Any binder for this site has to cover exposed methionines and phenylalanines while accommodating the acidic side chains around them, which are costly to strip of water. The site is a largely helical face of a NIF system FeS cluster assembly NifU N-terminal domain-containing protein from Chloroflexota, and the binder is a nanobody. All structures and binding effects described here are computed, and none is an experimental measurement.

Target sequence: MDRQTRIDFILDHYENPRHYGALPDATVTQQGVNPGCGDRVTIYLRVDGDERITAITFEGEGCTISQAGASIVAEMFTGKTLADVEGASAEFILEMFGREIAATRLKCATLGLNATKEAVSRLRITDC

Starting nanobody: EVQLVESGGGVVQPGGSLRLSCAASGFSSVISDMYWYRQAAGIERELIASINIFNRTDYVDSVKGRFTISRDNSENTMYLQMNSLRAEDTGLYYCTAKEYLIGGPRTRDENYWGQGTLVTVSS

Backbone model:
Amino acid sequence: MDRQTRIDFILDHYENPRHYGALPDATVTQQGVNPGCGDRVTIYLRVDGDERITAITFEGEGCTISQAGASIVAEMFTGKTLADVEGASAEFILEMFGREIAATRLKCATLGLNATKEAVSRLRITDC
Amino acid sequence: EVQLVESGGGVVQPGGSLRLSCAASGFSSVISDMYWYRQAAGIERELIASINIFNRTDYVDSVKGRFTISRDNSENTMYLQMNSLRAEDTGLYYCTAKEYLIGGPRTRDENYWGQGTLVTVSS
Repeated sequence: MDRQTRIDFILDHYENPRHYGALPDATVTQQGVNPGCGDRVTIYLRVDGDERITAITFEGEGCTISQAGASIVAEMFTGKTLADVEGASAEFILEMFGREIAATRLKCATLGLNATKEAVSRLRITDC
Repeated sequence: EVQLVESGGGVVQPGGSLRLSCAASGFSSVISDMYWYRQAAGIERELIASINIFNRTDYVDSVKGRFTISRDNSENTMYLQMNSLRAEDTGLYYCTAKEYLIGGPRTRDENYWGQGTLVTVSS
């Protein structure tokens, strides 16, 4: 896949964020911020009794990479399980954005993923 | 053109091991999910193992603890390590994969299939 196709993909997710907005019936809400650069993302999860993510939405503000990364997370984890989130690494984001583009901005690119993982961690602590 | 090529099948004694490979080529985007199926004579094709883009694995009960699926995204290759093989494991083993299409206004999956590799467990 060429560089321009990856740039267009990133810009599409930035300009047309998937599942943007608050989720009124969220099971958990988690904010992530990158110190020093002002990026912020709030992740909203709705989780059913089978540990499936029935909805994931986000709000945020920041650079193109951080918001596109959150958009990809919202799209990719819909219908997935908490175990999928727990096992995920930054690798799928690097594959989708391209390592050349994402490597210098990894904290930005993973902000949404890390907020989602923190939300799942909080669910594990509070859900008996 | 997208291709999936299975290899590593053969004849093995009960209790033995085999490692199957599924080499993928011709994908234009990201391979999201990969699967192993098997087909014994007179039986419908059965899903036996899966691995998703997040490396989460799942297995049918009859192979849990004996088979291990893995993937190497840098090589676009999936593996099935089969240990403690039994006569009922005999069959034709197929890999399948889904592609997560990048570069469009909407992402969609497409399924692709390999030709199969034969595993024979003979006592």

Numbering runs sequentially along each chain, without an antibody scheme. Each mutant is made from and compared with the current lead, initially the starting nanobody, and every mutation is in the binder.

The first mutant changes Ile31 to Leu, at a CDR1 position with no stable target contact. It is expected to be a weaker binder, and the model cannot place it reliably. No lost contact explains the result.

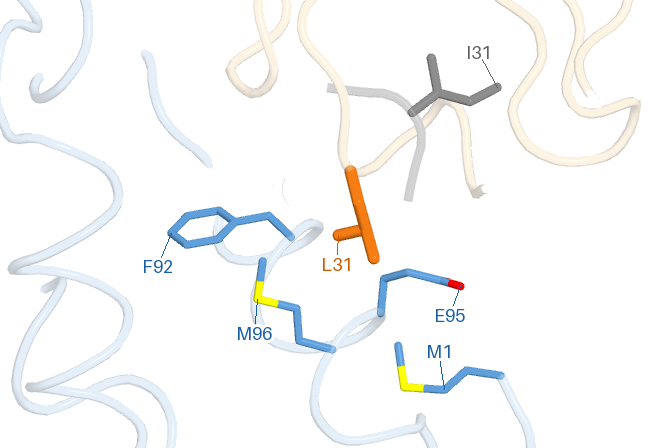
Ile31 to Leu, with the old side chain in gray, the new one in orange, and target Met1, Phe92, Glu95 and Met96 in blue. Only one of the repeated predictions is pictured each time, with dashes for its possible hydrogen bonds; the text goes by what most predictions agree on, which may be fewer bonds.

Phe54 to Leu replaces a CDR2 ring that sits against target Met76, Phe77, Lys80, Asp84, Ala88 and Phe92. The mutation is predicted to be severely damaging, and no convincing complex forms. Leucine is hydrophobic too, but probably cannot fill the space as the flat ring does.

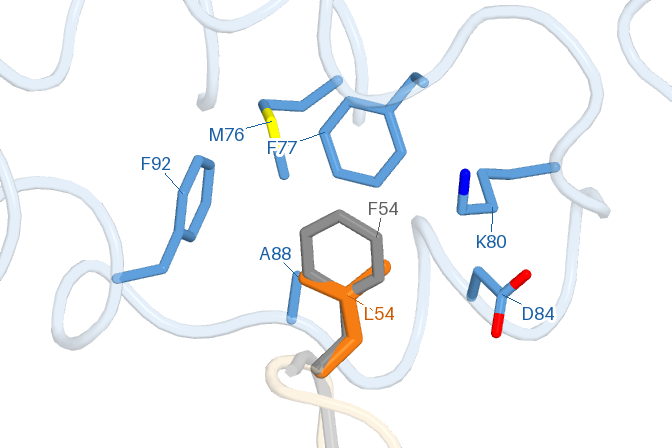
Phe54 to Leu, overlaid on the lead's pose, with target Met76, Phe77, Ala88 and Phe92.

In CDR3, Tyr100 to Val removes a side chain that hydrogen-bonds to target Glu75 and rests on Met76 and Met96. By the model, this mutant is far less likely to bind. Its placement is uncertain, plausibly because valine lacks both the reach and the hydroxyl of tyrosine.

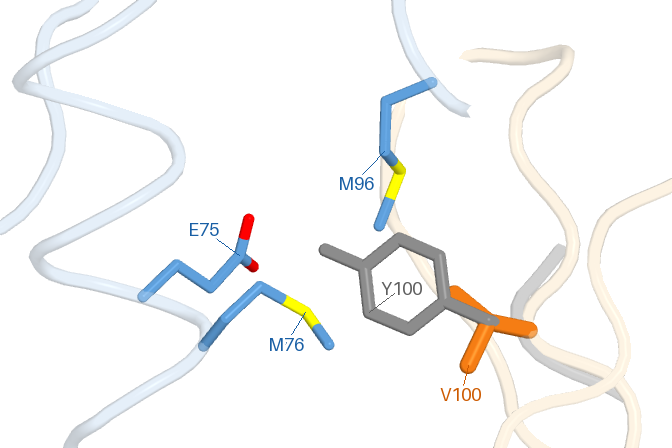
Tyr100 to Val beside target Glu75, Met76 and Met96.

Next come Arg56 to Tyr, Tyr100 to Lys and Ile102 to Met together. Besides the tyrosine's contacts, these involve Arg56's with target Ala83 and Asp84, and Ile102's with target Met1, Phe9 and Met96. A much weaker binder is expected, with no dependable pose. Losing the tyrosine might suffice, but the three effects cannot be separated.

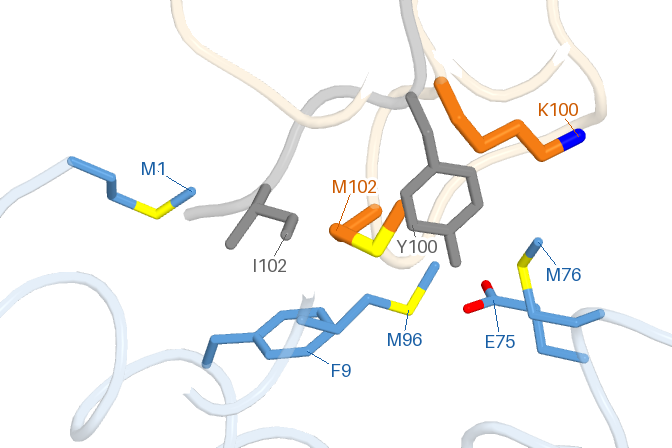
Ile102 to Met and Tyr100 to Lys, overlaid on the lead's pose, with target Phe9, Glu75, Met76 and Met96.

Another mutant combines Ser28 to Gly, Tyr100 to Pro and Gly104 to His. Ser28 grazes target Met1 and Gly104 has no steady partner, so the tyrosine is the main contact involved. The set is predicted to be highly damaging, and the binding mode is unresolved. Proline removes the aromatic ring and may also distort CDR3.

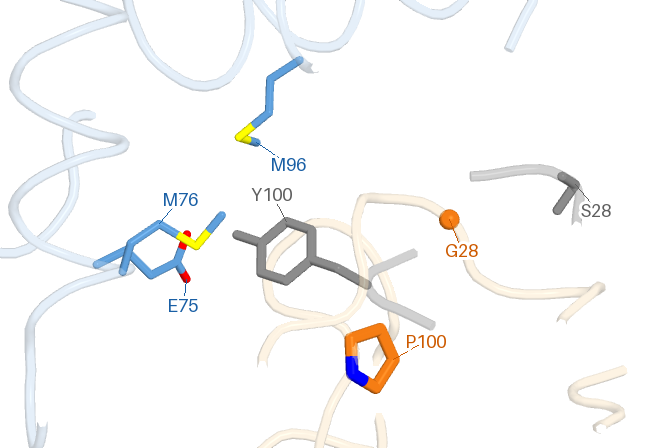
Tyr100 to Pro and Ser28 to Gly, with target Glu75, Met76 and Met96.

Ser28 to Met, Ser29 to Leu and Pro105 to Tyr enlarge two serines that brush target Met1 and a proline without a lasting contact. The model makes this mutant less likely to bind and gives it no reliable position. Altered loop shape is one possible cause, but the contacts say little.

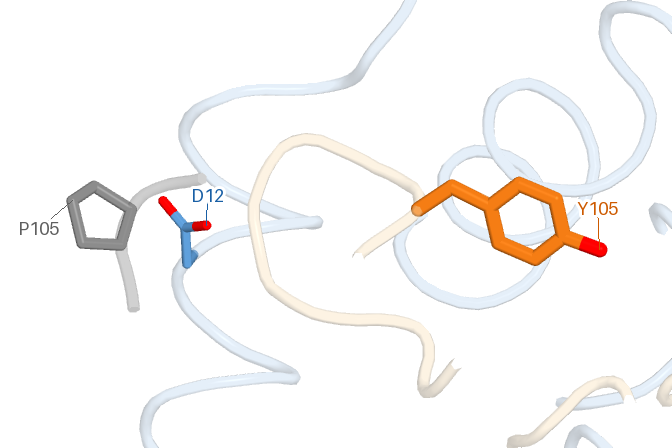
Pro105 to Tyr, overlaid on the lead's pose, near target Asp12.

Ile31 to Leu returns alongside Ser32 to Ala and Thr107 to Ile, all at positions lacking steady target contacts. This mutant is expected to be a much stronger binder and becomes the current lead. Leu31 now lies against target Phe92, Glu95 and Met96, while Ile107 meets target Glu75 and Met76 and makes a backbone hydrogen bond to Glu75. Ala32 has no stable partner.

Elsewhere, binder Val30 and Asn73 engage target Glu91, and Phe54 gains a backbone-to-backbone hydrogen bond with target Ala88. Asn73 leaves target Glu95, and Tyr100 loses its bond to target Glu75 and its contact with Met96. Broader hydrophobic coverage is the likely benefit. Since Leu31 alone was unfavorable, the credit belongs to the combination.

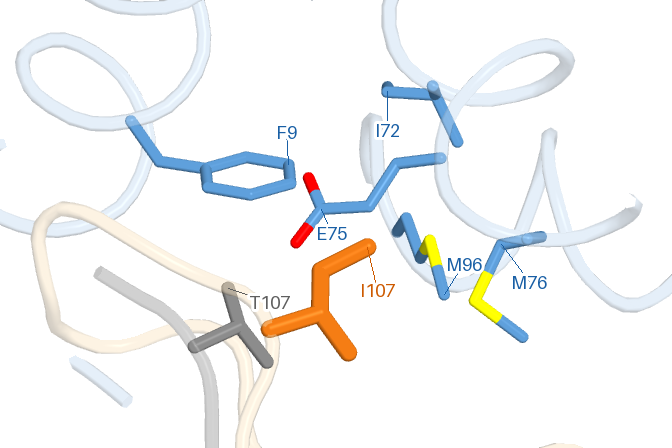
Thr107 to Ile among target Phe9, Ile72, Glu75, Met76 and Met96.

Pro105 to Gly alters a residue whose backbone, in the new lead, hydrogen-bonds to target Arg18. The mutation is predicted to be damaging. That bond survives, but Ile107 stops packing against target Glu75, suggesting that proline's stiffness helps position the loop.

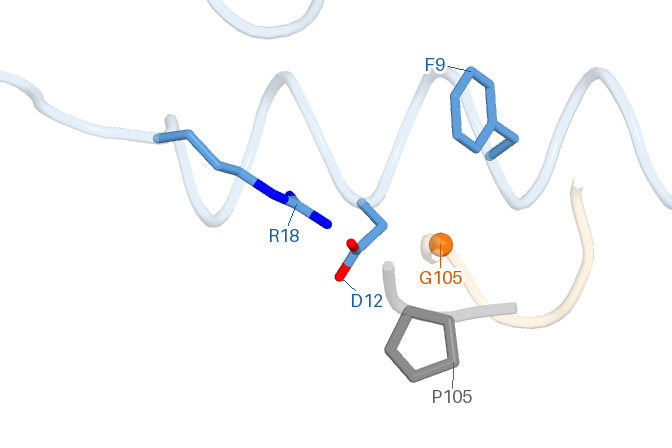
Pro105 to Gly with target Phe9, Asp12 and Arg18.

Pro105 to Gly is then joined by Thr57 to Ile and Gly103 to Glu. Thr57 has no steady contact, and Gly103 skims target Met1 and Thr5. The expected result is a weaker binder. Gly105 bonds through its backbone to target His13 and Arg18, and Arg56 gains target Ala83, but Ile57 and Glu103 find no partners. Binder Val30 and Asn73 lose target Glu91, and Ile53 loses target Phe92, which may outweigh the gains.

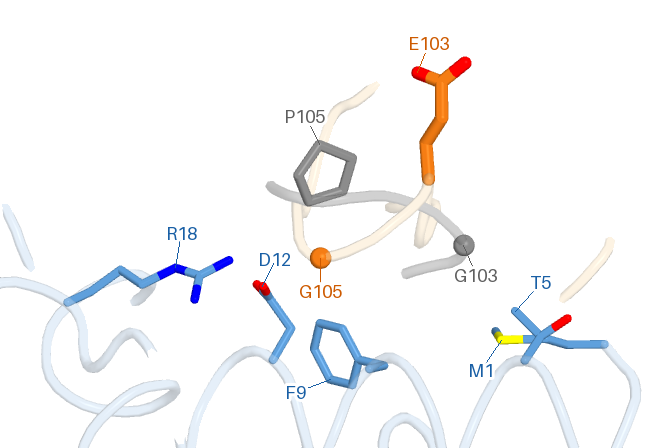
Pro105 to Gly and Gly103 to Glu, with target Met1, Thr5 and Arg18.

A further mutant pairs Pro105 to Gly with Glu99 to Arg and Arg108 to Ile, two positions without stable target contacts. The set is predicted to be tolerated, with about no change, and the lead stays. Gly105 keeps the bond to target Arg18, and the other two remain unengaged. One or both may offset the cost of glycine.

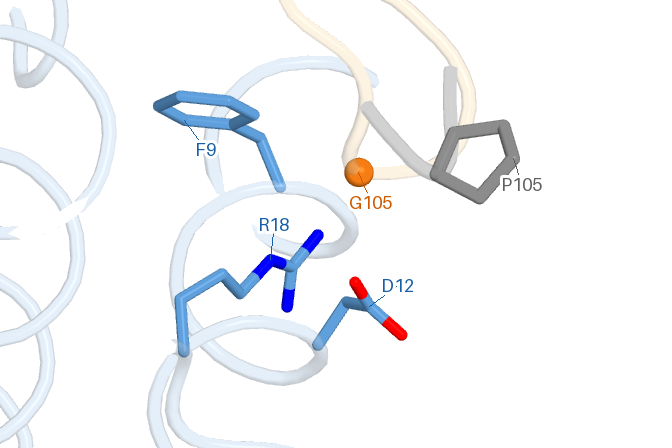
Pro105 to Gly in the triple mutant, with target Phe9, Asp12 and Arg18.

Ile102 to Trp, Arg106 to Leu and Ile107 to Leu all fall in CDR3. Ile102 covers target Met1, Phe9 and Met96, Arg106 just reaches target Glu75, and Ile107 holds target Glu75 and Met76. Binding is far less likely, by the model, and no trustworthy pose emerges. Tryptophan may be too bulky here, though its effect is not isolated.

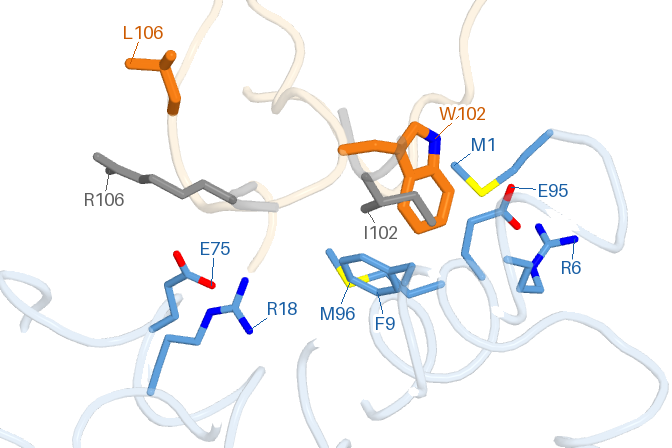
Ile102 to Trp and Arg106 to Leu, with target Met1, Phe9, Glu75 and Met96.

Asn52 to Arg, Phe54 to Val and Tyr100 to Met replace, respectively, a hydrogen-bond partner of target Asp84, the extensively packed CDR2 ring, and a tyrosine now only brushing target Met76. Together they are predicted to be severely damaging. The complex is poorly defined, and the earlier leucine mutant suggests that shrinking Phe54 contributes.

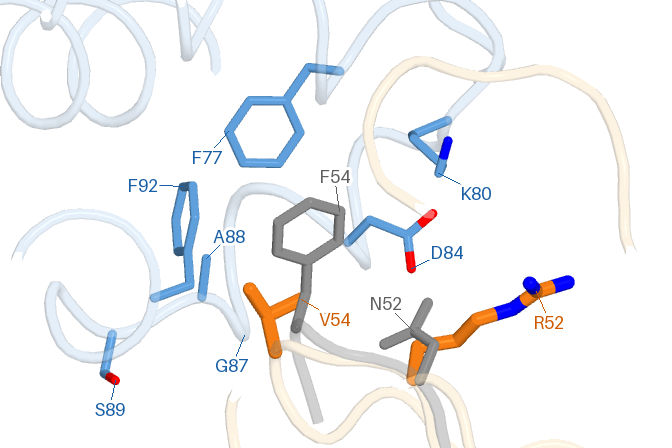
Phe54 to Val and Asn52 to Arg, overlaid on the lead's pose, with target Phe77, Asp84, Ala88 and Phe92.

Leu31 to His, Phe54 to Tyr and Pro105 to Tyr affect two residues packed against target Phe92 and the backbone partner of target Arg18. This mutant is expected to be a far weaker binder and cannot be placed with confidence. Burying polar groups against a hydrophobic surface could be costly, as could losing the proline.

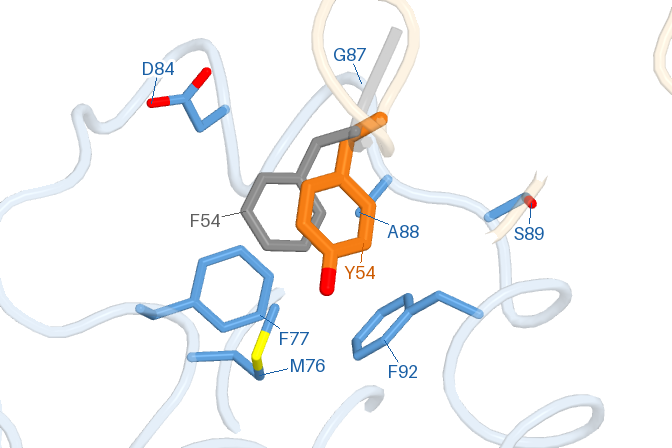
Phe54 to Tyr, overlaid on the lead's pose, with target Met76, Phe77, Ala88 and Phe92.

Asn55 to Gly, Asp58 to Thr and Pro105 to Val come next. Asn55 lightly touches target Gly87, Asp58 has no steady partner, and Pro105 bonds to target Arg18. The model rates the mutant less likely to bind. Gly55 and Thr58 make no stable contacts, while Val105 swaps the hydrogen bond for packing against target Met76, perhaps a poor exchange.

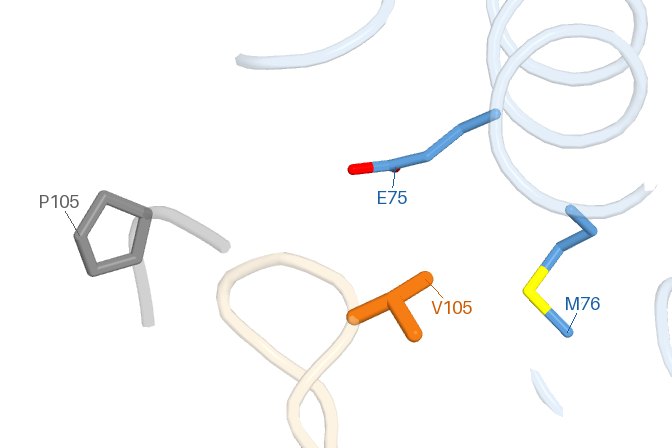
Pro105 to Val, with the lead overlaid on the mutant's pose, beside target Glu75 and Met76.

Glu99 to Arg is now made alone, at a CDR3 position with no steady target contact. It is predicted to be advantageous, and this mutant becomes the current lead. Arg99 has no stable partner either, although Arg56 gains packing against target Ala83. Direct contacts do not explain the gain; the charge reversal may suit the acidic surface at long range or adjust the loop.

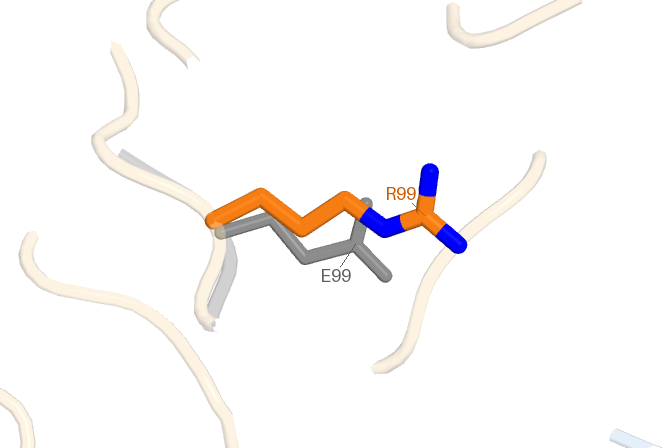
Glu99 to Arg, with no target residue near enough to draw.

Ser28 to Asp, Arg56 to Gly and Ile107 to Leu follow. In this lead, Ser28 rests on target Glu95, Arg56 touches target Ala83 and forms a salt bridge with Asp84, and Ile107 spans target Phe9, Glu75, Met76 and Met96. A much weaker binder is expected. Asp28 puts negative charge beside target Glu95, Gly56 loses the salt bridge, and Leu107 retains only target Phe9 and Met96. Binder Ile53 and Asn73 also lose contacts, so repulsion and poorer packing probably add up.

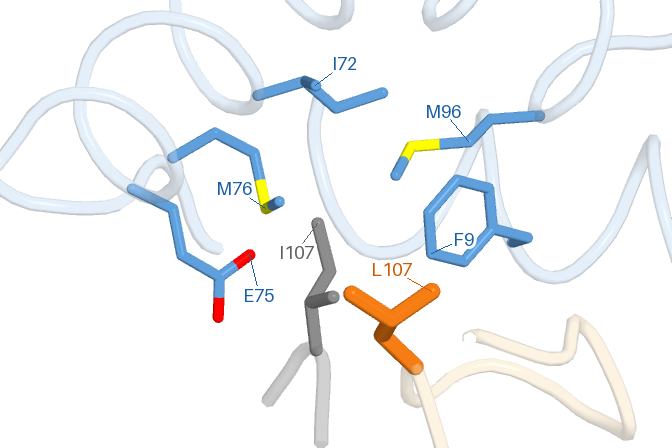
Ile107 to Leu among target Phe9, Ile72, Glu75, Met76 and Met96.

Pro105 to Val, on its own, again changes the backbone partner of target Arg18. The mutation is predicted to be damaging. Val105 packs against target Glu75 and Met76 instead, while Ile53 loses target Met76, and Ile107 loses target Phe9 and its bond to Glu75. The new contacts appear to come at the expense of existing ones.

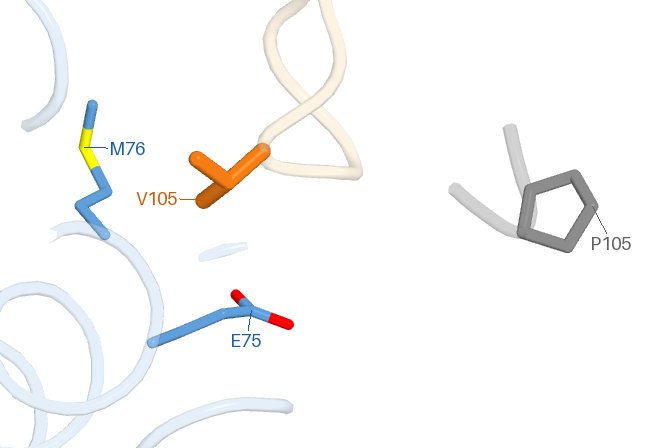
Pro105 to Val, with the lead overlaid on the single mutant's pose, near target Glu75 and Met76.

Leu101 to Arg adds positive charge at a CDR3 position with no stable contact. By the model, the mutant is less likely to bind. Arg101 finds no partner, Arg56 leaves target Ala83, and Ile107 loses both interactions with target Glu75. Leu101 may therefore support the loop's shape.

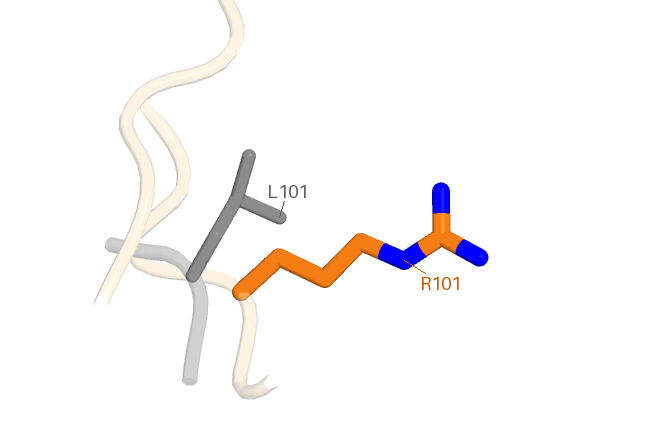
Leu101 to Arg, with no target residue near enough to draw.

The best design overall carries Ile31 to Leu, Ser32 to Ala, Glu99 to Arg and Thr107 to Ile. It is expected to be a much stronger binder than the starting nanobody, and its interface is modelled with confidence.

Final sequence: EVQLVESGGGVVQPGGSLRLSCAASGFSSVLADMYWYRQAAGIERELIASINIFNRTDYVDSVKGRFTISRDNSENTMYLQMNSLRAEDTGLYYCTAKRYLIGGPRIRDENYWGQGTLVTVSS

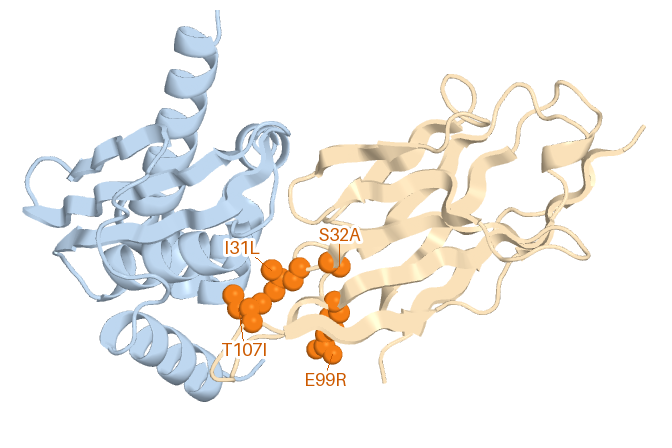
The final complex, with the target in pale blue, the binder in pale orange, and side chains that differ from the start as orange spheres.

The predictions favor closely fitted hydrophobic side chains over target Phe9, Met76, Phe77, Phe92 and Met96. Binder Phe54 is central, and even leucine is a poor substitute. Val30, Leu31, Ile53, Ile102 and Ile107 extend the coverage with aliphatic side chains, although Leu31 and Ile107 show their benefit only as a set with Ala32. Tyrosine is preferred at position 100, with the clearest evidence coming from the starting design.

Around that patch, the model favors polar partners: binder Asn52 and Arg56 for target Asp84, Asn73 for target Glu91, and backbone hydrogen bonds from Pro105 and Ile107 to target Arg18 and Glu75, respectively. Arginine is preferred to glutamate at binder position 99, but position 101 shows that added positive charge does not help everywhere. The predictions argue against shrinking Phe54 or Tyr100 and against replacing Pro105. Less directly, the combined mutants warn against extra bulk at binder position 102, polar groups on the hydrophobic patch, and an acidic side chain beside target Glu95.